# Editing a minibinder against the anti-sigma F factor antagonist

Our target was the anti-sigma F factor antagonist from Eubacteriales.

Target sequence: MNLEKKIERLTLFLRLDGELDMHTSDLVRQAIDIEIEKRGIRTVILNLQNVQFIDSSGLGVILGRYKKLLSLGGKLKITNVPPNVYKIMELSGLPKIINFYDDETHAYEEGRRA

Starting binder: MKIFKKIEKEIKKIKSVEEGKESLKILKKLFKQLKKLFKSQTAKELVENTGEYIFNKLKKAKNKEELERTKHKLEDLLEMLEEFLEKERNQ

This is the structural model for those sequences.
């Protein structure tokens, strides 16, 4: 799994490439937690465009980071979800909890009107 | 449920990519049967589409380690599907 980070105005854009499972979930957790700790990041935009598969461990790390950010007054937003990944997430109920957007621009712009 | 036990038994028979070809045919038939048990169209599509993804990875596994990791992905999917089916039946 490859991770691409971009930070803009205290928003972390995290772009995943590969499979999000028990072998890779800690990489995602650590990538987010480091930016929370070192830079005070409170908004994370998680881009799943290049994710081919997600399992229960991957769902758990996403939910866990959502809850952590929420507890800090922040938010986790999800973008560019491939159809097969979205179906797994929908089965787990994740879209009822976390906001999904078509792309990073829509996710980024929504928070700027407040 | 008996269908999930049949699928688990068939997954365990896969010891190599070559030996797994007959089991893949059986697994595809079992997944078609499993699909019919769900009420949710989303669950039906998940069974079909994600199942095909995993089956293709089983066929393309280059070594025993990749094969076993892919079998574990299939087993995890079955566990999630079994839990969801139990919820549907209790509605």
């Amino acid at each position: 799994m490859n991770l691409e980070k971009k930070i803009e105005r205290l928003t972390l854009f995290l772009r995943l490439d590969g499979e999000l499972d028990m072998h890779t979930s800690d990489l995602v957790r650590q990538a987010i937690d480091i930016e929370i700790e070192k830079r005070g990041i409170r908004t994370v935009i998680l881009n799943l465009q290049n994710v081919q598969f997600i399992d229960s461990s991957g769902l758990g790390v996403i939910l866990g980071r959502y809850k952590k950010l929420l507890s800090l007054g922040g938010k986790l937003k999800i973008t560019n979800v491939p159809p097969n990944v979205y179906k797994i997430m929908e089965l787990s109920g994740l879209p009822k909890i976390i906001n999904f957007y078509d792309d990073e621009t829509h996710a980024y712009e929504e928070g700027r009107r407040a | 449920m008996k269908i999930f036990k049949k699928i688990e038994k068939e997954i365990k028979k896969i010891k190599s990519v070559e030996e797994g070809k007959e089991s893949l045919k059986i697994l595809k038939k079992l997944f078609k049967q499993l699909k019919k048990l769900f009420k949710s169209q989303t669950a039906k599509e998940l069974v079909e589409n994600t199942g095909e993804y995993i089956f293709n990875k089983l066929k393309k596994a280059k070594n025993k380690e990749e094969l076993e990791r892919t079998k574990h992905k299939l087993e995890d999917l079955l566990e999630m599907l079994e839990e969801f089916l139990e919820k549907e039946r209790n509605q």

Nothing was measured in a lab: every structure and outcome here came from a computed prediction.

## Leu46Tyr/Tyr53Thr/Lys73Trp

We began with two edits in the binder's third helix and one in its fourth. The parent, meaning the best design so far, had no reliable placement on the target, so the old residues had no known partners. Together, the edits presumably made an inferior binder, going by the prediction. This design could not be placed either, leaving no contacts to explain why, and it was dropped.

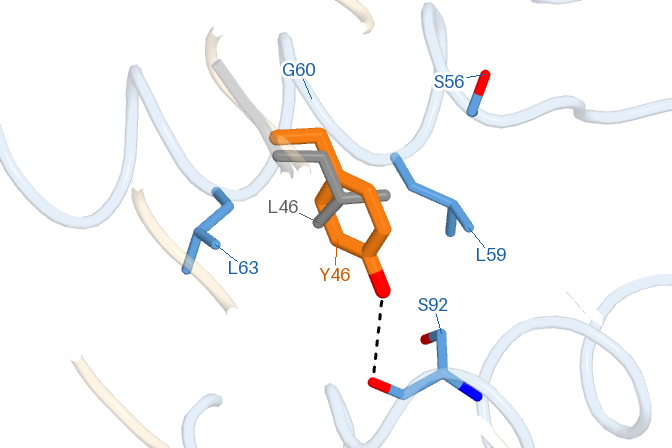
Leu46Tyr near target Leu59, Leu63 and Ser92, with the old binder laid onto the new pose, the old side chain gray, the new one orange and target residues blue. Each close-up shows one of several predicted models, with close polar atoms joined by dashes; some don't hold up in repeat predictions, and the text doesn't count them.

## Tyr53Arg

Next, the binder's aromatic Tyr53, still without known partners, became a positively charged arginine. In the presence of this edit, predicted binding appeared diminished. The pose remained uncertain and offered no explanation, so the tyrosine stayed.

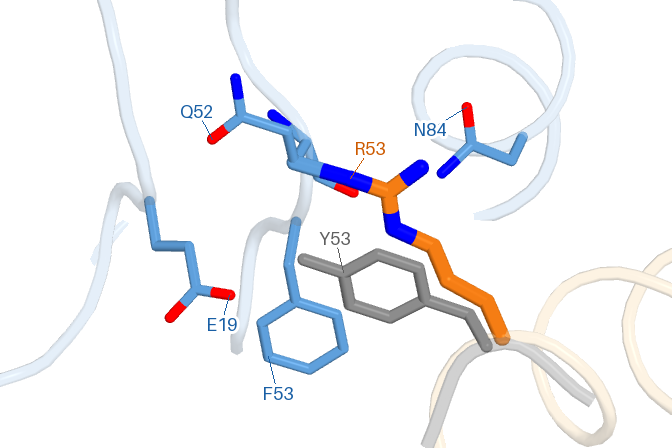
Tyr53Arg with target Glu19, Gln52, Phe53 and Asn84.

## Leu81Lys

In the binder's fourth helix, Leu81, also without established contacts, became lysine. That left a weaker predicted binder, again with no dependable pose. Adding charge at a hydrophobic position may have disturbed the binder's own packing, but that was only a guess. The parent stood.

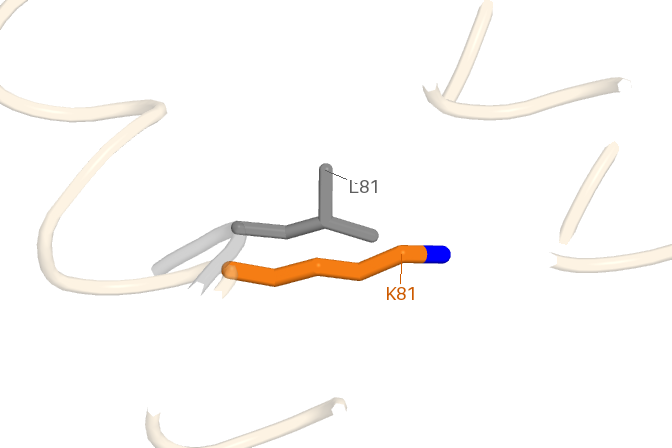
Leu81Lys, with the old binder laid onto the new pose and no target residue near enough to draw.

## Thr42Ile

Thr42, in the third helix of the still unplaced binder, traded its hydroxyl for more hydrocarbon. Against the parent, the predicted verdict was far better. A credible pose emerged, with Ile42 resting against target Lys87. Lysine has a long, greasy stem beneath its charge, and isoleucine probably suited that surface better than threonine. This design became the parent.

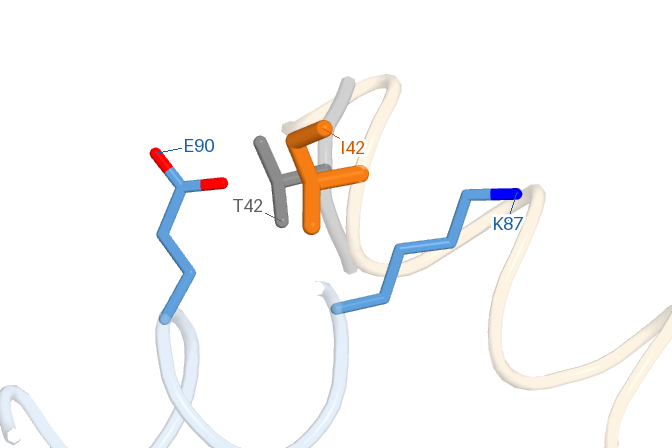
Thr42Ile beside target Lys87 and Glu90.

## Asn49Gly/Leu77Phe

The binder's Asn49 only grazed target Asn84 and Lys87, while its Leu77 had no consistent target contact. The double variant was expected to bind far more tightly than the parent.

Gly49 just brushed Asn84, and Phe77 still lacked a steady partner. The gains came elsewhere: binder Ile42 reached target Leu91, and binder Met80 met target Asp55 and Ser56. Perhaps glycine let the helix settle closer, or phenylalanine adjusted the binder's core. We could not separate the two, and both were carried forward.

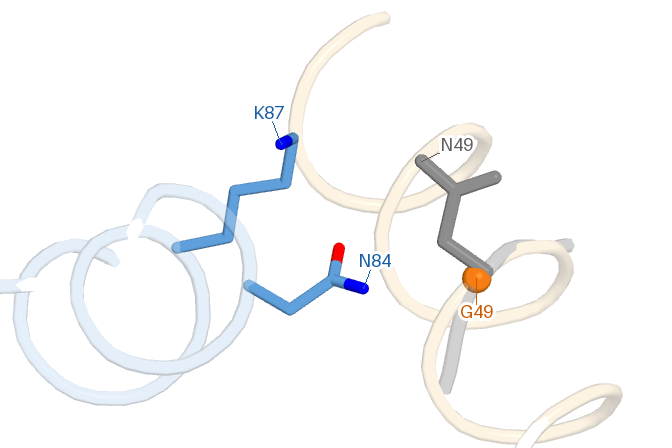
Asn49Gly beside target Asn84 and Lys87.

## Lys73Asn

Now consider binder Lys73, which formed a salt bridge with target Glu19 and leaned on target Phe53. Changing it to asparagine greatly worsened predicted binding, and the pose became unreliable. The target loops here carry Glu19, Asp21 and Asp55, and the binder had its own Asp76 nearby. Losing a positive charge among so many acids was plausibly costly in this parent. Lysine stayed.

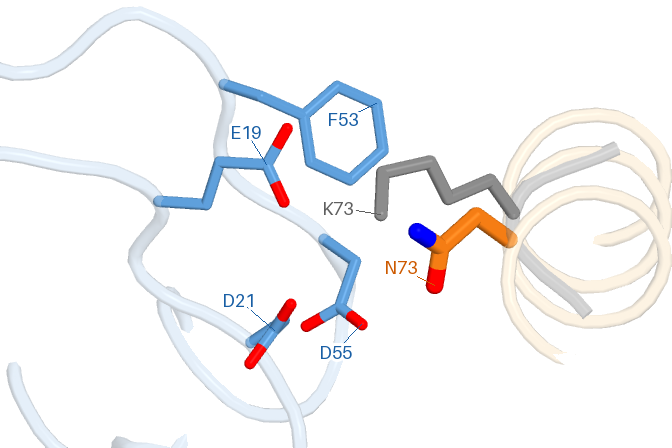
Lys73Asn laid onto the parent's pose, with target Glu19, Asp21, Phe53 and Asp55.

## Ala43Leu

The binder's small Ala43, which sat against target Leu91, grew into leucine. In terms of predicted binding, this made the design far inferior to the parent. Leu43 still touched Leu91, but binder Ile42 and Leu46 both lost that residue, and Met80 lost target Ser56. The larger side chain probably propped the surfaces apart, so alanine was kept.

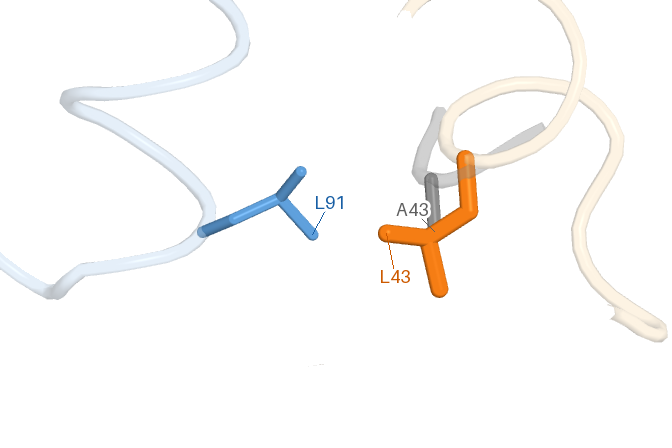
Ala43Leu against target Leu91.

## Phe84Met

In the fourth helix, binder Phe84 covered target Ile88, Leu91 and Ser92. With methionine in its place, predicted binding appeared sharply diminished. Met84 retained only Leu91. Both side chains are hydrophobic, but a broad, rigid ring seemingly spanned this helical patch better than a thin, flexible chain. The edit was discarded.

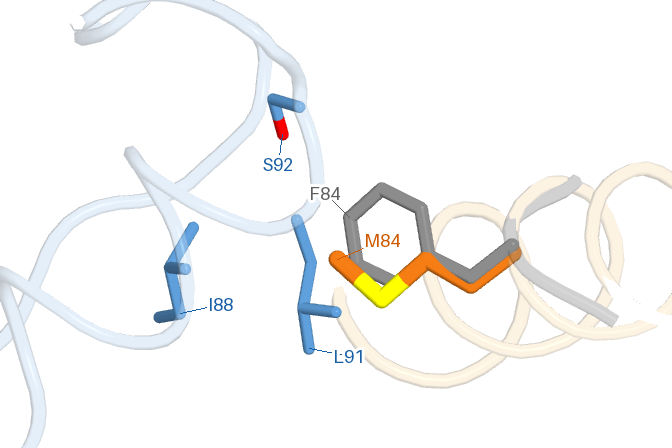
Phe84Met with target Ile88, Leu91 and Ser92.

## Lys73Ile/Asp76His

Binder Lys73 paired with target Glu19 and touched Phe53. Binder Asp76 hydrogen-bonded to target Ser56 and its backbone, but also pressed against the like-charged Asp55. Replacing both left a weaker predicted binder.

Ile73 lay against Glu19 and Phe53, while His76 touched target Met22 and hydrogen-bonded to Asp55. Binder Arg69 gained salt bridges to Glu19 and Asp21, and His72 a hydrogen bond to target His23. However, binder Tyr53 and Ile54 both lost target Phe53, and Leu46 lost Leu91. The new polar contacts may not have repaid that lost packing. We kept the parent.

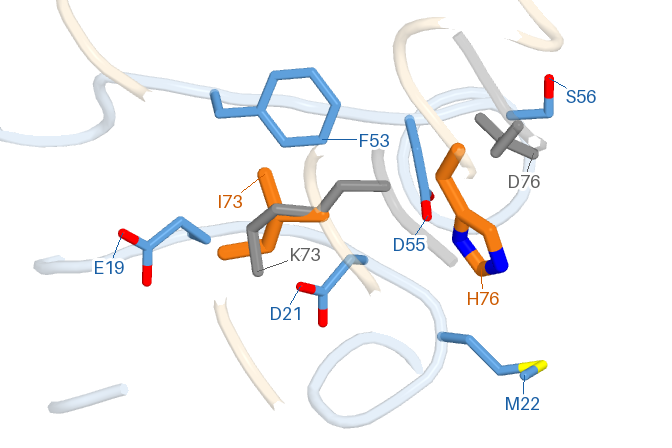
Lys73Ile/Asp76His with target Glu19, Asp21, Met22, Phe53, Asp55 and Ser56.

## Thr50Met/Ile54Leu/Lys73Asn

Binder Thr50, Ile54 and Lys73 all touched target Phe53, with the lysine also bridging to Glu19. Compared with the parent, this triple edit was predicted to be far worse, and no trustworthy pose remained. Lys73Asn had done similar damage alone, so we learned only that the other two edits together did not rescue it. None was retained from this design.

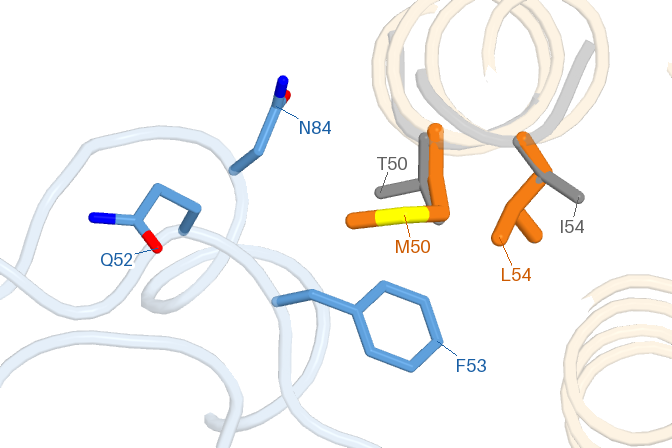
Thr50Met and Ile54Leu laid onto the parent's pose, near target Gln52, Phe53 and Asn84.

## Leu46Arg

Binder Leu46 nestled among target Lys87, Ile88 and Leu91. The arginine variant was expected to bind much less tightly than the parent, and it could not be placed with confidence. The likely trouble was a positive charge pushed into a hydrophobic patch, right beside a target lysine. Leucine remained.

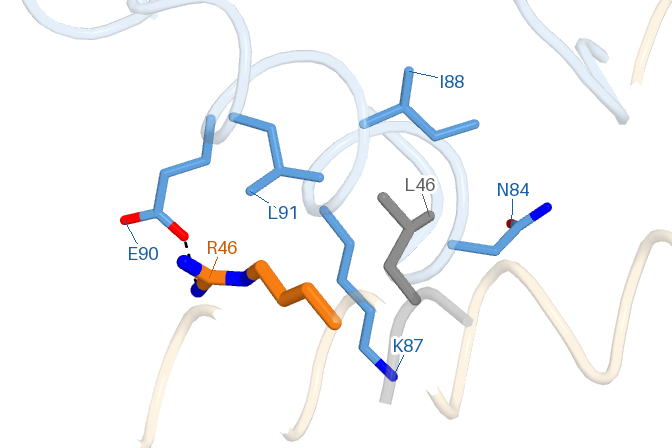
Leu46Arg with target Asn84, Lys87, Ile88, Glu90 and Leu91.

## Thr50Met/Lys73Asn/Asp76Ser

Consider three binder positions together. Thr50 touched target Phe53, Lys73 touched Phe53 and paired with Glu19, and Asp76 bonded to Ser56 while crowding Asp55. This combination improved predicted binding and became the parent.

Met50 spanned target Phe53 and Asn84. Asn73 kept Phe53 and hydrogen-bonded to Asp21, and Ser76 hydrogen-bonded to Asp55. Elsewhere, binder Leu46 reached Asn84, the Gly49 backbone bonded to it, and Lys57 met Glu19, although Leu46 lost Leu91 and Met80 lost Ser56.

Why was asparagine acceptable now? Both earlier designs carrying it had kept Asp76, so removing that repulsion may have made the lysine's charge dispensable. This remained an inference, since Asp76Ser was never tried alone.

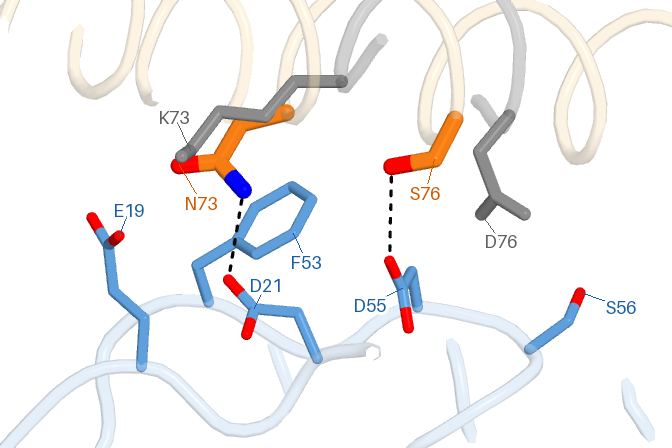
Lys73Asn and Asp76Ser with target Glu19, Asp21, Phe53, Asp55 and Ser56.

## Gly49Val

Binder Gly49, whose backbone hydrogen-bonded to target Asn84, became the branched valine. That presumably made the binder far inferior to the parent, as modelled. Val49 touched Asn84, but the hydrogen bond vanished. Binder Leu46 also lost Asn84, and Phe77 lost its contact with target Ile88. This spot apparently needed a close approach that valine obstructed, and glycine stayed.

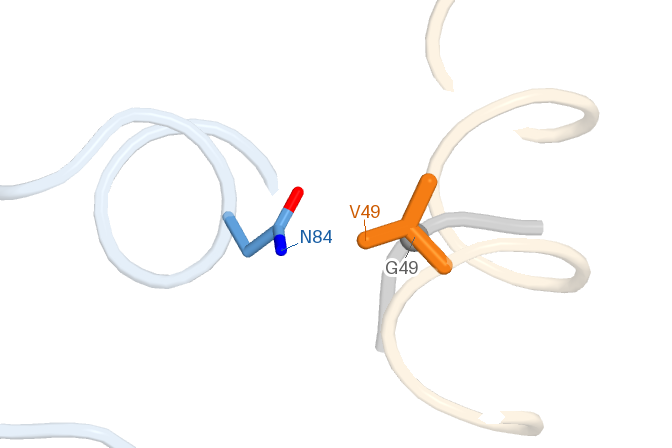
Gly49Val against target Asn84.

## Glu45Ile/Leu46Arg/Met80Gly

Here binder Glu45 lay along target Lys87, Leu46 touched Asn84, Lys87 and Ile88, and Met80 bridged Asp55 and Ile88. With all three edited, predicted binding appeared greatly diminished, and the pose lost its definition. Arg46 was a suspect, given its earlier result, but glycine also removed a packing side chain and tends to loosen helices. Blame could not be assigned, and the parent stood.

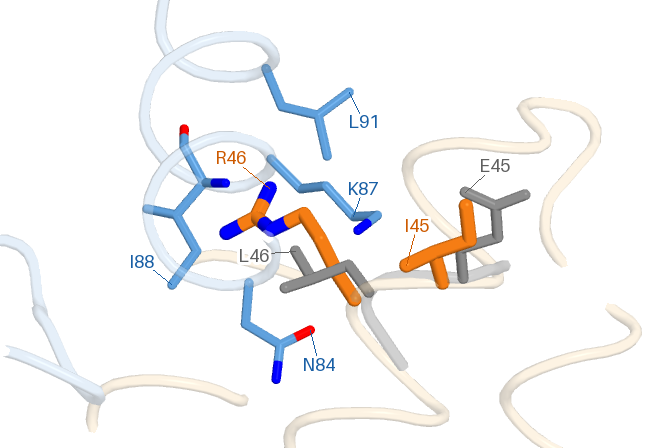
Glu45Ile and Leu46Arg laid onto the parent's pose, with target Asn84, Lys87, Ile88 and Leu91.

## Met50Phe/Phe84Asn

Binder Met50 rested on target Phe53 and Asn84, and binder Phe84 on target Leu91 and Ser92. The two edits left a much weaker predicted binder, without a dependable pose. Losing the ring at 84 fitted what we saw with methionine there, though a rigid ring at 50 might also have crowded the interface. Neither edit was kept.

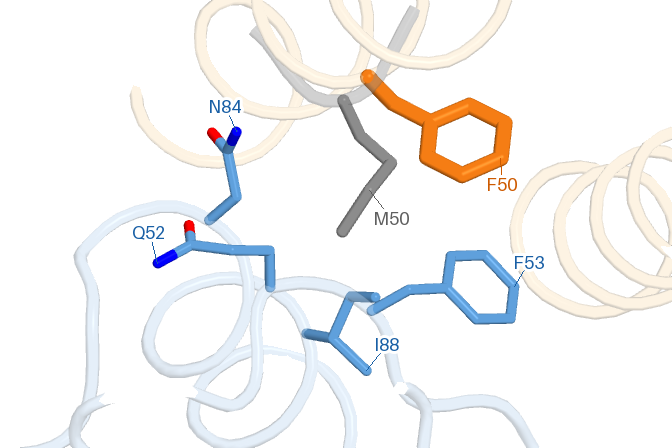
Met50Phe laid onto the parent's pose, with target Gln52, Phe53, Asn84 and Ile88.

## Glu45Arg/Met80Leu

Binder Glu45 touched target Lys87, and Met80 touched Asp55 and Ile88. Against the parent, this pair was predicted to be about equivalent. Arg45 and Leu80 kept the same partners, and binder Phe84 picked up Ile88. Charge at 45 may have mattered little, with leucine standing in adequately for methionine, although opposing effects could have cancelled. The parent was retained.

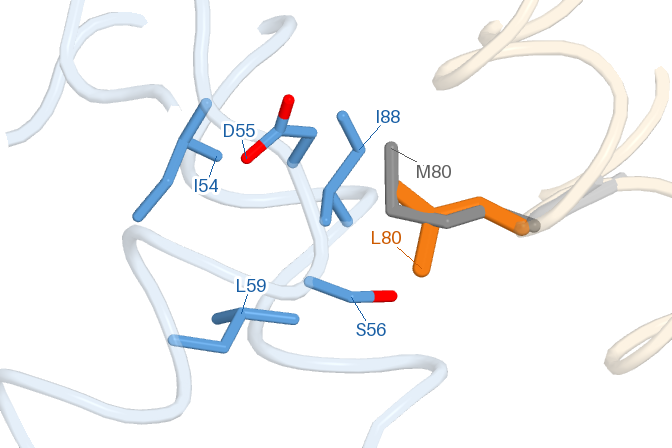
Met80Leu with target Ile54, Asp55, Ser56, Leu59 and Ile88.

## What this target wants from a binder

The best design carried Thr42Ile/Asn49Gly/Thr50Met/Lys73Asn/Asp76Ser/Leu77Phe. It had a confidently modelled interface and was predicted to bind far better than the start.

Final binder: MKIFKKIEKEIKKIKSVEEGKESLKILKKLFKQLKKLFKSQIAKELVEGMGEYIFNKLKKAKNKEELERTKHNLESFLEMLEEFLEKERNQ

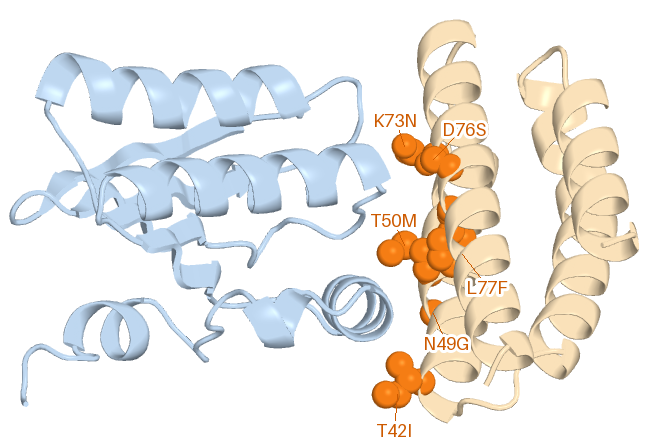
The whole final complex, with the target pale blue, the binder pale orange and side chains that differ from the start as orange spheres.

So what did the predictions favor? On the target's helical patch, from Lys87 to Ser92, they favored hydrophobic side chains: isoleucine at binder position 42, leucine at 46 and an aromatic ring at 84, with methionine or perhaps leucine at 80. They also favored leaving room, with alanine at 43 and glycine at 49, where the binder's backbone met target Asn84.

Around target Phe53, the best model gathered binder Met50, Tyr53, Ile54 and Phe77. At the acidic loops it used positive or neutral polar partners: Lys57 and Arg69 for Glu19, Arg69 and Asn73 for Asp21, and Ser76 for Asp55. Several of these were never tested individually.

The predictions argued against extra bulk at binder positions 43 and 49, arginine at 46, giving up the ring at 84, and replacing Lys73 with asparagine while Asp76 still faced the target's Asp55.